The target is the DUF1817 domain-containing protein, which comes from bacteria.
Target sequence: MVKYPKMREELLETLRSLADREYQHKVWLEGDYPPGIECDSFDEAVHFLYDDTVLAENPDAAIGVIIEDEKEASLMSAVCQAIDLVFEVLGTEVSDEEYIKSAEWTMVVEAALKALQVMEVRSQIAVKI
Starting binder sequence, 63 residues: PPASEQQREVRRRAREQFPDISWLDIIYPVGEARRAFLRAGRYGDFSAEELLERAAQRLREMQ

Predicted starting complex, target first:
């Protein structure tokens, strides 16, 4: 149980966007938004992790708030470290297409997938219990 | 990357209006308010003041 379950759902959506290369091309590059979304981009994922939450700066402080434990904090750290590497290599002023095409982007996708594999299952179990 | 201009303004206003509440306790209802505005189609059409006002309402409801 987390203090802000709606923000945990937003986190899961953010992770889904980072983990899904086809979504990134269809939505971020082509603007083919799914129902209920009229704008999305890599910048929105960054804003969530770095500004809307403390996940990028101090994921441990989010335990009990939007993540469940130290395992999830470690997964968030891995996602944000992968994004930091992309920014270190490419800078912060290039297009979403350039980020997605980079060799470093694979680490973002993989870290987000690993986080989802743990966190989506836990959220489904928590609802059922 | 450093906090966005809007986030800095929200934090400044929050310190003025709620000096006894830590930023860690305010950041999440602010983020929740921002996400609600985005889902309502208000992409960039909201201010730091609107974000903080909705966040303050959320905090009152949780008490």
């Amino acid at each position: 149980m987390v203090k802000y379950p709606k923000m945990r759902e937003e986190l899961l959506e953010t992770l889904r966007s980072l983990a899904d290369r086809e979504y990134q091309h269809k939505v971020w590059l082509e603007g083919d938004y799914p129902p209920g979304i009229e704008c999305d981009s890599f910048d929105e994922a960054v804003h969530f992790l770095y500004d809307d939450t403390v996940l990028a700066e101090n994921p441990d402080a989010a335990i009990g708030v939007i993540i469940e434990d130290e395992k999830e904090a470690s997964l968030m750290s891995a996602v944000c470290q992968a994004i930091d590497l992309v920014f270190e290599v490419l800078g912060t002023e290039v297009s979403d297409e350039e980020y997605i095409k980079s060799a470093e982007w694979t680490m973002v996708v993989e870290a987000a997938l690993k986080a989802l594999q743990v966190m989506e299952v836990r959220s489904q179990i928590a609802v059922k219990i | 990357p450093p906090a966005s201009e809007q986030q800095r303004e929200v934090r400044r206003r929050a310190r003025e209006q709620f000096p006894d509440i830590s930023w860690l306790d305010i950041i999440y209802p602010v983020g929740e308010a921002r996400r609600a505005f985005l889902r309502a189609g208000r992409y960039g059409d909201f201010s730091a003041e609107e974000l903080l006002e909705r966040a303050a309402q959320r905090l009152r409801e949780m008490q």
Everything said here about structure and binding is inferred by computation; none of it has been observed in an experiment.

Q: Arg34 lies in the binder's second helix. In the starting design it forms salt bridges with the target's Glu44 and Asp52, and it hydrogen-bonds to and packs against the target's His47. Tell me if R34Q compromises binding.

A: Yes, binding is predicted to be badly compromised, and the starting design remains the best design so far. The model gives no trustworthy pose for this design, so the new contacts of Gln34 can't be read. A likely reason is charge: glutamine is polar but neutral, so it can't form a salt bridge with either acidic target residue.

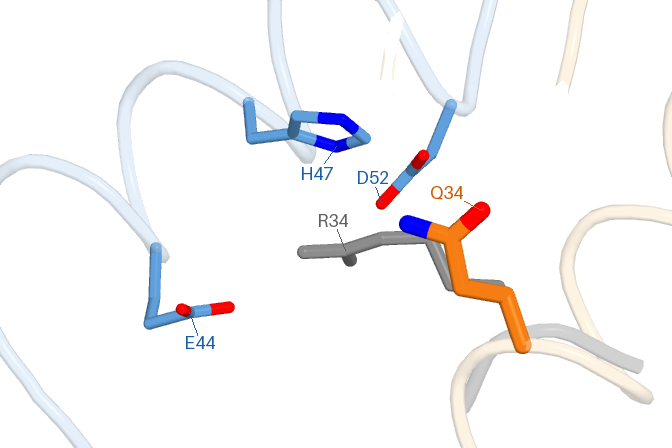
Close-up of R34Q with the target's Glu44, His47 and Asp52; the old side chain is gray, the new one orange and the target's residues blue. Each close-up shows one of several predicted models, with close polar atoms joined by dashes; a bond that most other predictions lack is treated as absent in the text.

Q: Next door on the same helix, the binder's Arg35 packs against the target's Glu10 and Phe48 and forms salt bridges with the target's Glu10 and Glu44. In what direction, if any, would R35A move binding to the target?

A: Downward, and by a large margin in the prediction, so this substitution is not kept. Again the modelled pose is too uncertain to show what Ala35 touches. Alanine is both uncharged and very short, so it probably gives up the packing as well as the salt bridges. This design alone can't say which loss matters more.

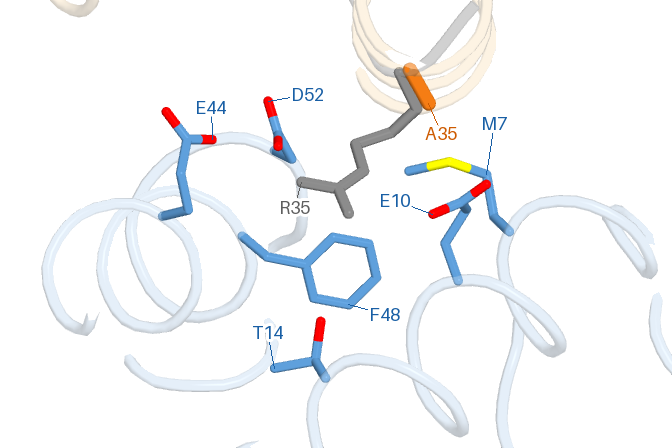
Close-up of R35A with the target's Met7, Glu10, Thr14, Glu44, Phe48 and Asp52.

Q: Tyr28, also in the binder's second helix, packs against the target's Tyr4, Thr53, Val65 and Ile66. What does Y28I do to binding?

A: It strengthens binding, according to the prediction, and Y28I is carried forward as part of the new best design so far. Ile28 packs on the target's Tyr4, Met7 and Thr53. Elsewhere, the binder's Gln7 gains hydrogen bonds to the target's His47 and Asp52, and the side chain of the binder's Arg11 gains one to the backbone of Asp51. In exchange, the binder's Pro1 loses its packing on the target's Tyr50 and Phe87, and Ile27 loses its packing on Asp52. A compact, greasy side chain seems to suit this mostly nonpolar patch better than a large aromatic one with a polar hydroxyl.

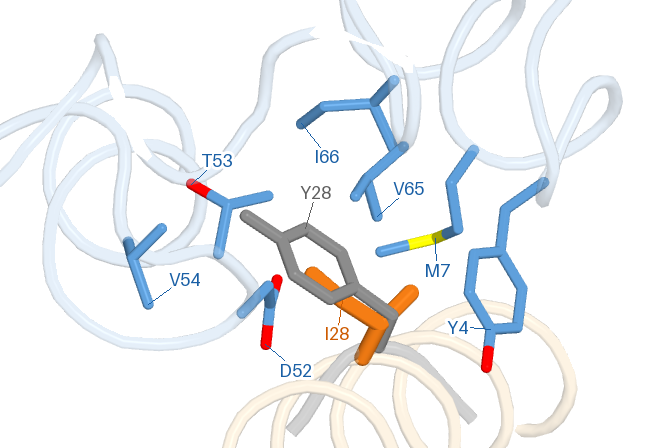
Close-up of Y28I with the target's Tyr4, Met7, Asp52, Thr53, Val54, Val65 and Ile66.

Q: Ala3 sits in the loop that begins the binder, where it makes only slight contact with the target's His47. Tell me if A3L compromises binding.

A: Yes, severely, in the computed ranking, and the best design so far keeps Ala3. The new Leu3 does pack on the target's Asp51, and the binder's Pro1 and Leu24 pick up packing too, on Tyr50 and Phe87 and on Ala61 respectively. But the binder's Gln7 loses its hydrogen bonds to the target's His47 and Asp52. One plausible reading is that the bulkier side chain disturbs this end of the binder, and that greasy contact with a charged aspartate is poor repayment.

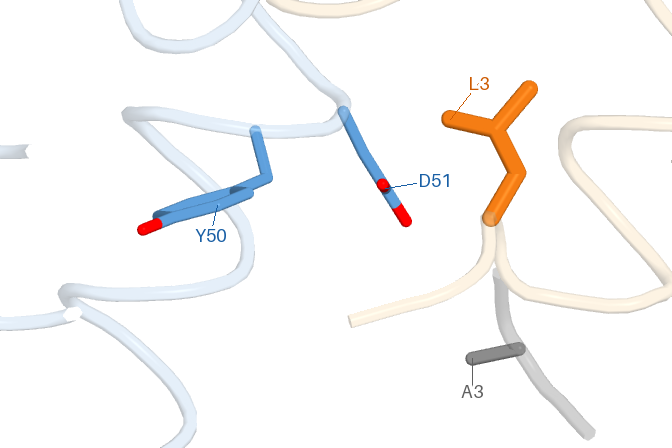
Close-up of A3L with the target's Tyr50 and Asp51, the old binder laid onto the new pose.

Q: Near the start of the binder's second helix, Asp25 forms a salt bridge with the target's Lys3 and a hydrogen bond to the target's Tyr4. In what direction, if any, would D25M move binding to the target?

A: Far downward, the model expects, so Asp25 stays. Met25 has only a faint contact with the target's Lys3. The binder's Met62 gains packing on that lysine, while the binder's Gln7 loses its hydrogen bond to His47 and Arg11 loses its bond to the backbone of Asp51. Methionine has no charge to offer a lysine, which probably explains much of the drop.

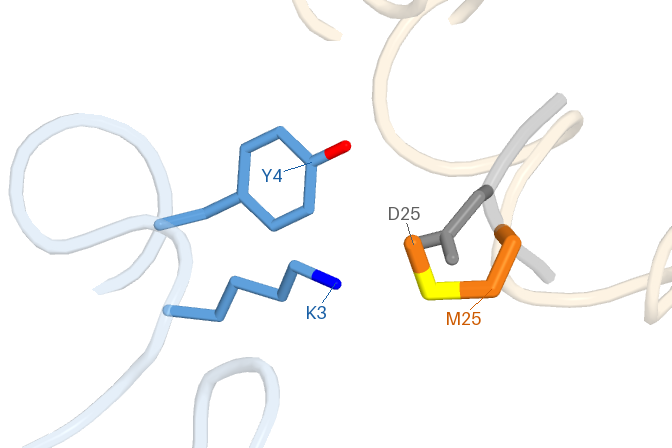
Close-up of D25M with the target's Lys3 and Tyr4.

Q: The same Asp25, with the same salt bridge to the target's Lys3 and hydrogen bond to its Tyr4, can also be given the opposite charge. What does D25R do to binding?

A: It weakens binding greatly, by prediction, and the best design so far is unchanged. No dependable pose comes with this design, so any contacts of Arg25 are unknown. The likely trouble is that arginine and the target's Lys3 are both positive, so an attraction is replaced by a repulsion.

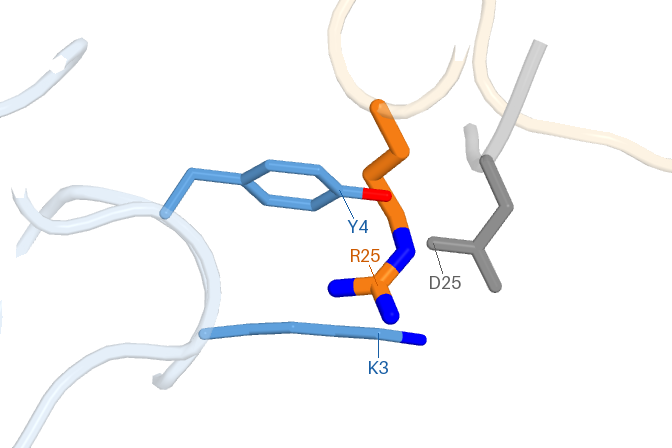
Close-up of D25R with the target's Lys3 and Tyr4, the variant laid onto the earlier design's pose.

Q: Back at the binder's Arg34, the salt bridges to the target's Glu44 and Asp52 are still in place, as are the hydrogen bond to His47 and the packing on His47 and Asp52. Tell me if R34V compromises binding.

A: Yes, binding is predicted to be weaker, though the fall is not among the steepest, and Arg34 is retained. Val34 only grazes the target's His47 and Asp52. Some compensation appears nearby: the binder's Ser4 hydrogen-bonds to His47 and Asp51, and Arg35 forms a salt bridge with Asp52. The binder's Tyr43 stops packing on Cys39. As with glutamine, valine brings no positive charge to a strongly acidic part of the target, and the neighbors apparently don't make up for it.

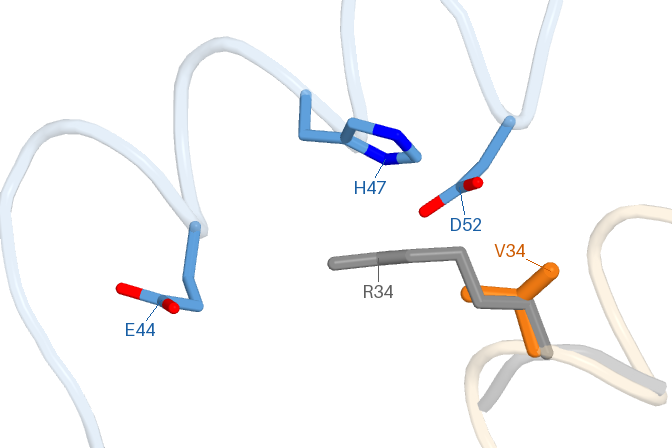
Close-up of R34V with the target's Glu44, His47 and Asp52.

Q: Gly31, midway along the binder's second helix, comes close to the target's Met7 and Asp52 but makes little contact with either. In what direction, if any, would G31R move binding to the target?

A: Sharply downward in the modelled ranking, so Gly31 stays. The pose is too unsure to reveal what Arg31 would touch. Size is the probable problem: glycine has no side chain beyond a hydrogen, and arginine has one of the longest, so a spot where the two proteins already lie close may have no room for it.

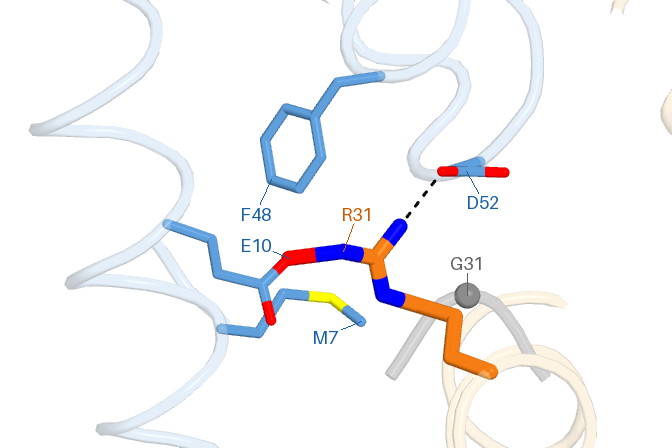
Close-up of G31R with the target's Met7, Glu10, Phe48 and Asp52.

Q: Arg58 belongs to the binder's third helix and packs against the target's Tyr4. What does R58W do to binding?

A: It weakens binding by a wide margin, the prediction says, and the substitution is dropped. Trp58 settles into no lasting contact with the target, so the packing on Tyr4 is gone. The binder's Leu24 gains packing on Ala61 and Arg35 gains a salt bridge with Asp52, while Gln7 loses its hydrogen bond to His47. A bulky aromatic seems unable to take over from the flexible arginine here, though these contacts don't fully account for so large a drop.

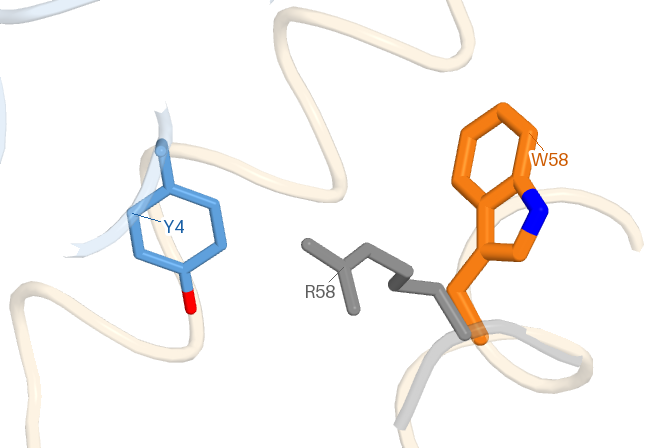
Close-up of R58W with the target's Tyr4.

Q: Leu38, toward the end of the binder's second helix, only brushes the target's Glu44. Tell me if L38K compromises binding.

A: Yes, and heavily, by the model's estimate; Leu38 remains in the best design so far. This comes despite new attractions: Lys38 forms a salt bridge with the target's Glu44, and the binder's Arg35 forms one with Asp52. On the other side, the binder's Gln7 loses its hydrogen bond to His47 and Leu24 loses its packing on Val65. The contacts don't explain the size of the fall. They do show that an added salt bridge is no guarantee of a better prediction.

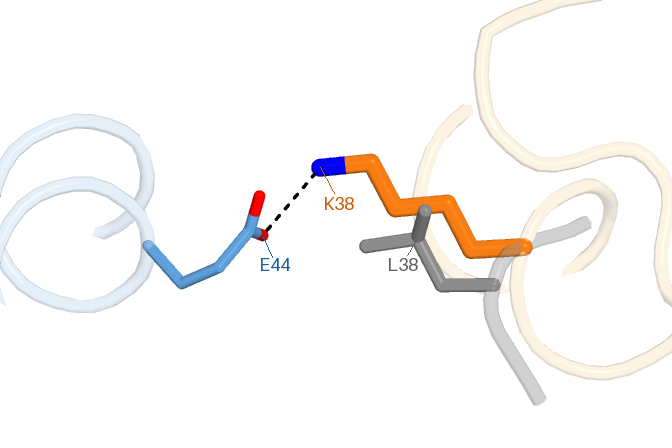
Close-up of L38K with the target's Glu44.

Q: Ser4 opens the binder's first helix. In the best design so far it makes only marginal contact with the target's His47 and Asp51. In what direction, if any, would S4P move binding to the target?

A: Upward, the prediction indicates, and S4P joins Y28I in the new best design so far. Pro4 packs against both the target's His47 and its Asp51, where the serine had little hold. Proline's larger, less polar side chain probably fills this spot more fully than serine's small hydroxyl-bearing one.

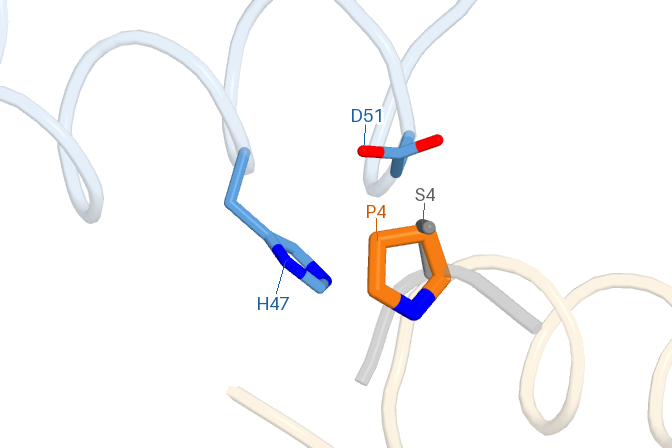
Close-up of S4P with the target's His47 and Asp51.

Q: Pro2, in the binder's opening loop, has a light contact with the target's His47. What does P2H do to binding?

A: It weakens binding, by prediction, and Pro2 is kept. His2 shifts to an equally light contact with the target's Asp51. The binder's Arg58 gains packing on Tyr4, but the side chain of Gln7 loses its hydrogen bond to the backbone of Asp51. That lost bond may contribute, yet the changes are small and the contacts leave the result largely unexplained.

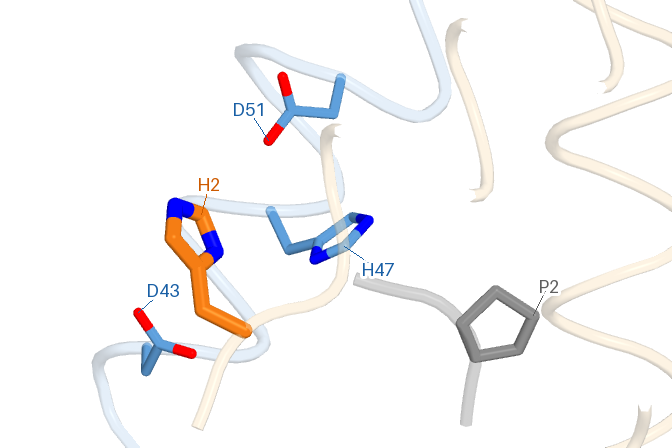
Close-up of P2H with the target's Asp43, His47 and Asp51, the old binder laid onto the new pose.

Q: The binder's Ile28, brought in by an earlier substitution, packs on the target's Tyr4, Met7 and Thr53. Tell me if I28Q compromises binding.

A: Yes, binding is expected to suffer greatly, and Ile28 stays. Gln28 still packs on those three target residues and adds Val65, so contact itself isn't missing. Nearby, the binder's Arg35 trades its salt bridge with Glu44 for one with Asp52, Pro29 stops packing on Tyr4, and Tyr43 stops packing on Glu44. The likeliest fault is polarity, since glutamine's amide is poorly matched to a largely greasy patch.

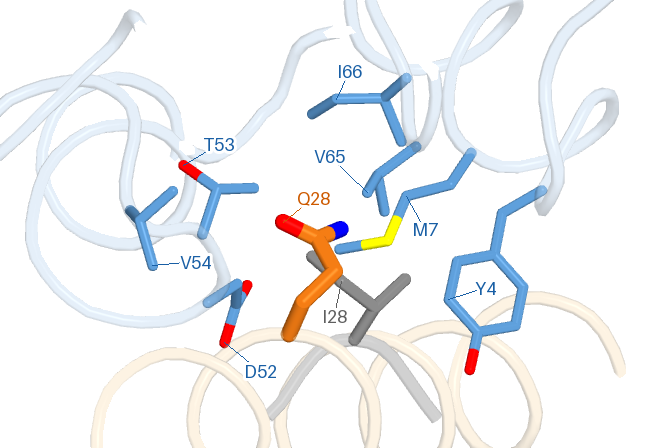
Close-up of I28Q with the target's Tyr4, Met7, Asp52, Thr53, Val54, Val65 and Ile66.

Q: Trp23, at the start of the binder's second helix, has no lasting contact with the target. In what direction, if any, would W23R move binding to the target?

A: In no clear direction; predicted binding stays about where it was, and the best design so far keeps Trp23. Arg23 does form a salt bridge with the target's Glu57, as opposite charges would allow. The gain doesn't register in the ranking, perhaps because the bridge lies at the margin of the interface.

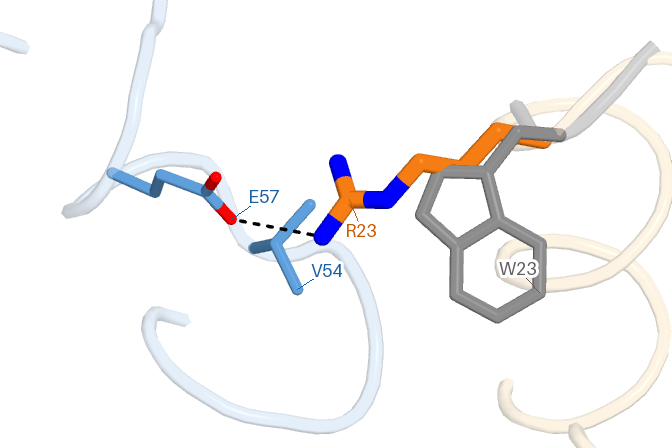
Close-up of W23R with the target's Val54 and Glu57.

Q: The binder's Arg35 still packs on the target's Glu10 and Phe48 and still bridges to Glu10 and Glu44. What does R35M do to binding?

A: Nothing notable; binding is predicted to hold steady, and Arg35 stays in the best design so far. Met35 keeps the packing on the target's Glu10 and Phe48 but has no charge for the salt bridges. Set beside the steep predicted loss with alanine, this suggests that a long side chain able to pack matters more here than a positive charge, though the two substitutions are tried on different versions of the binder.

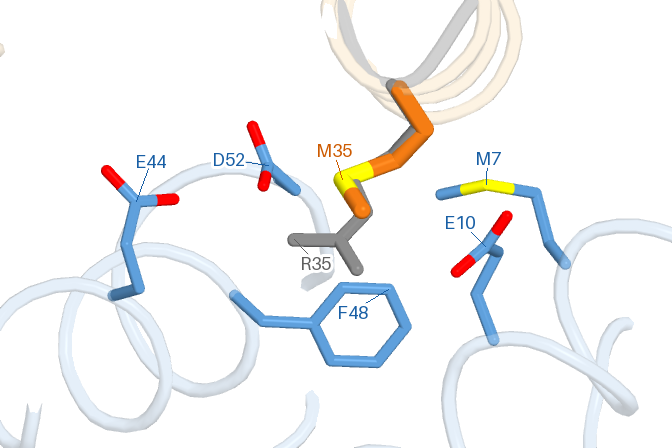
Close-up of R35M with the target's Met7, Glu10, Glu44, Phe48 and Asp52.

Q: One more change falls on the binder's Arg34, which holds its salt bridges with the target's Glu44 and Asp52 and its hydrogen bond to and packing on His47. Tell me if R34S compromises binding.

A: Yes, by a large predicted margin, and Arg34 is kept. Ser34 manages a hydrogen bond to the target's Asp52. The binder's Pro1 gains packing on His47, while Arg35 turns toward Asp52, packing on it and bridging to it, and gives up its packing on Glu10 and its salt bridge with Glu44. Serine is short and neutral, so it probably can't replace an arginine that serves two acidic residues at once.

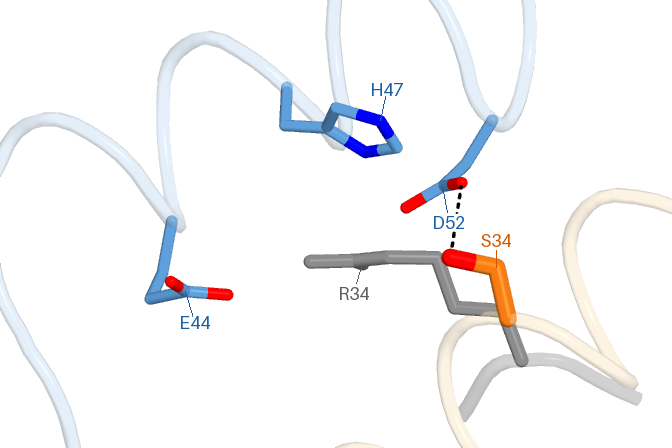
Close-up of R34S with the target's Glu44, His47 and Asp52.

Q: Which design ends up as the overall best?

A: The one carrying Y28I and S4P together, which is predicted to bind far better than the starting design.
Final binder sequence: PPAPEQQREVRRRAREQFPDISWLDIIIPVGEARRAFLRAGRYGDFSAEELLERAAQRLREMQ

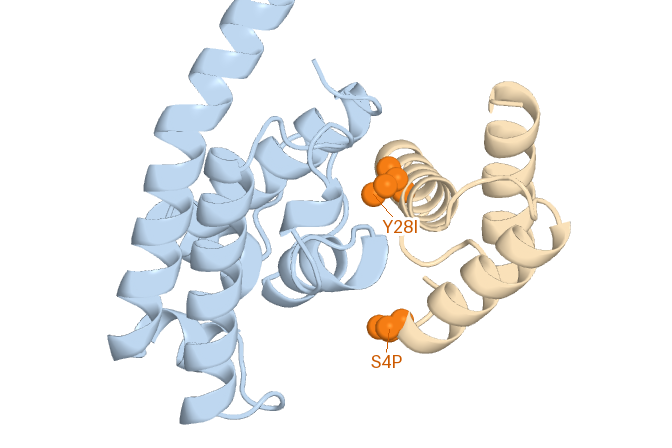
The whole final complex, with the target in pale blue, the binder in pale orange and the side chains that differ from the start shown as orange spheres.

Q: What, then, does this target want from a binder?

A: The predictions favor a positive charge at binder position 34, facing the target's Glu44, His47 and Asp52: glutamine, valine and serine all lose ground there. They favor a negative charge at position 25, opposite the target's Lys3, where methionine and arginine both do badly. Position 28 calls for a compact, greasy side chain against Tyr4, Met7 and Thr53; isoleucine outranks tyrosine, and glutamine falls far behind. Position 35 wants length for packing on Glu10 and Phe48, and either arginine or methionine serves. At position 4, proline's packing on His47 and Asp51 is preferred to serine.

The predictions also advise against bulk at positions 3 and 31, and against replacing Pro2, Leu38 or Arg58 with the residues tried, though the reasons there are less certain. Position 23 tolerates change but offers no clear gain. A new salt bridge is worth little by itself if it unsettles the contacts around it.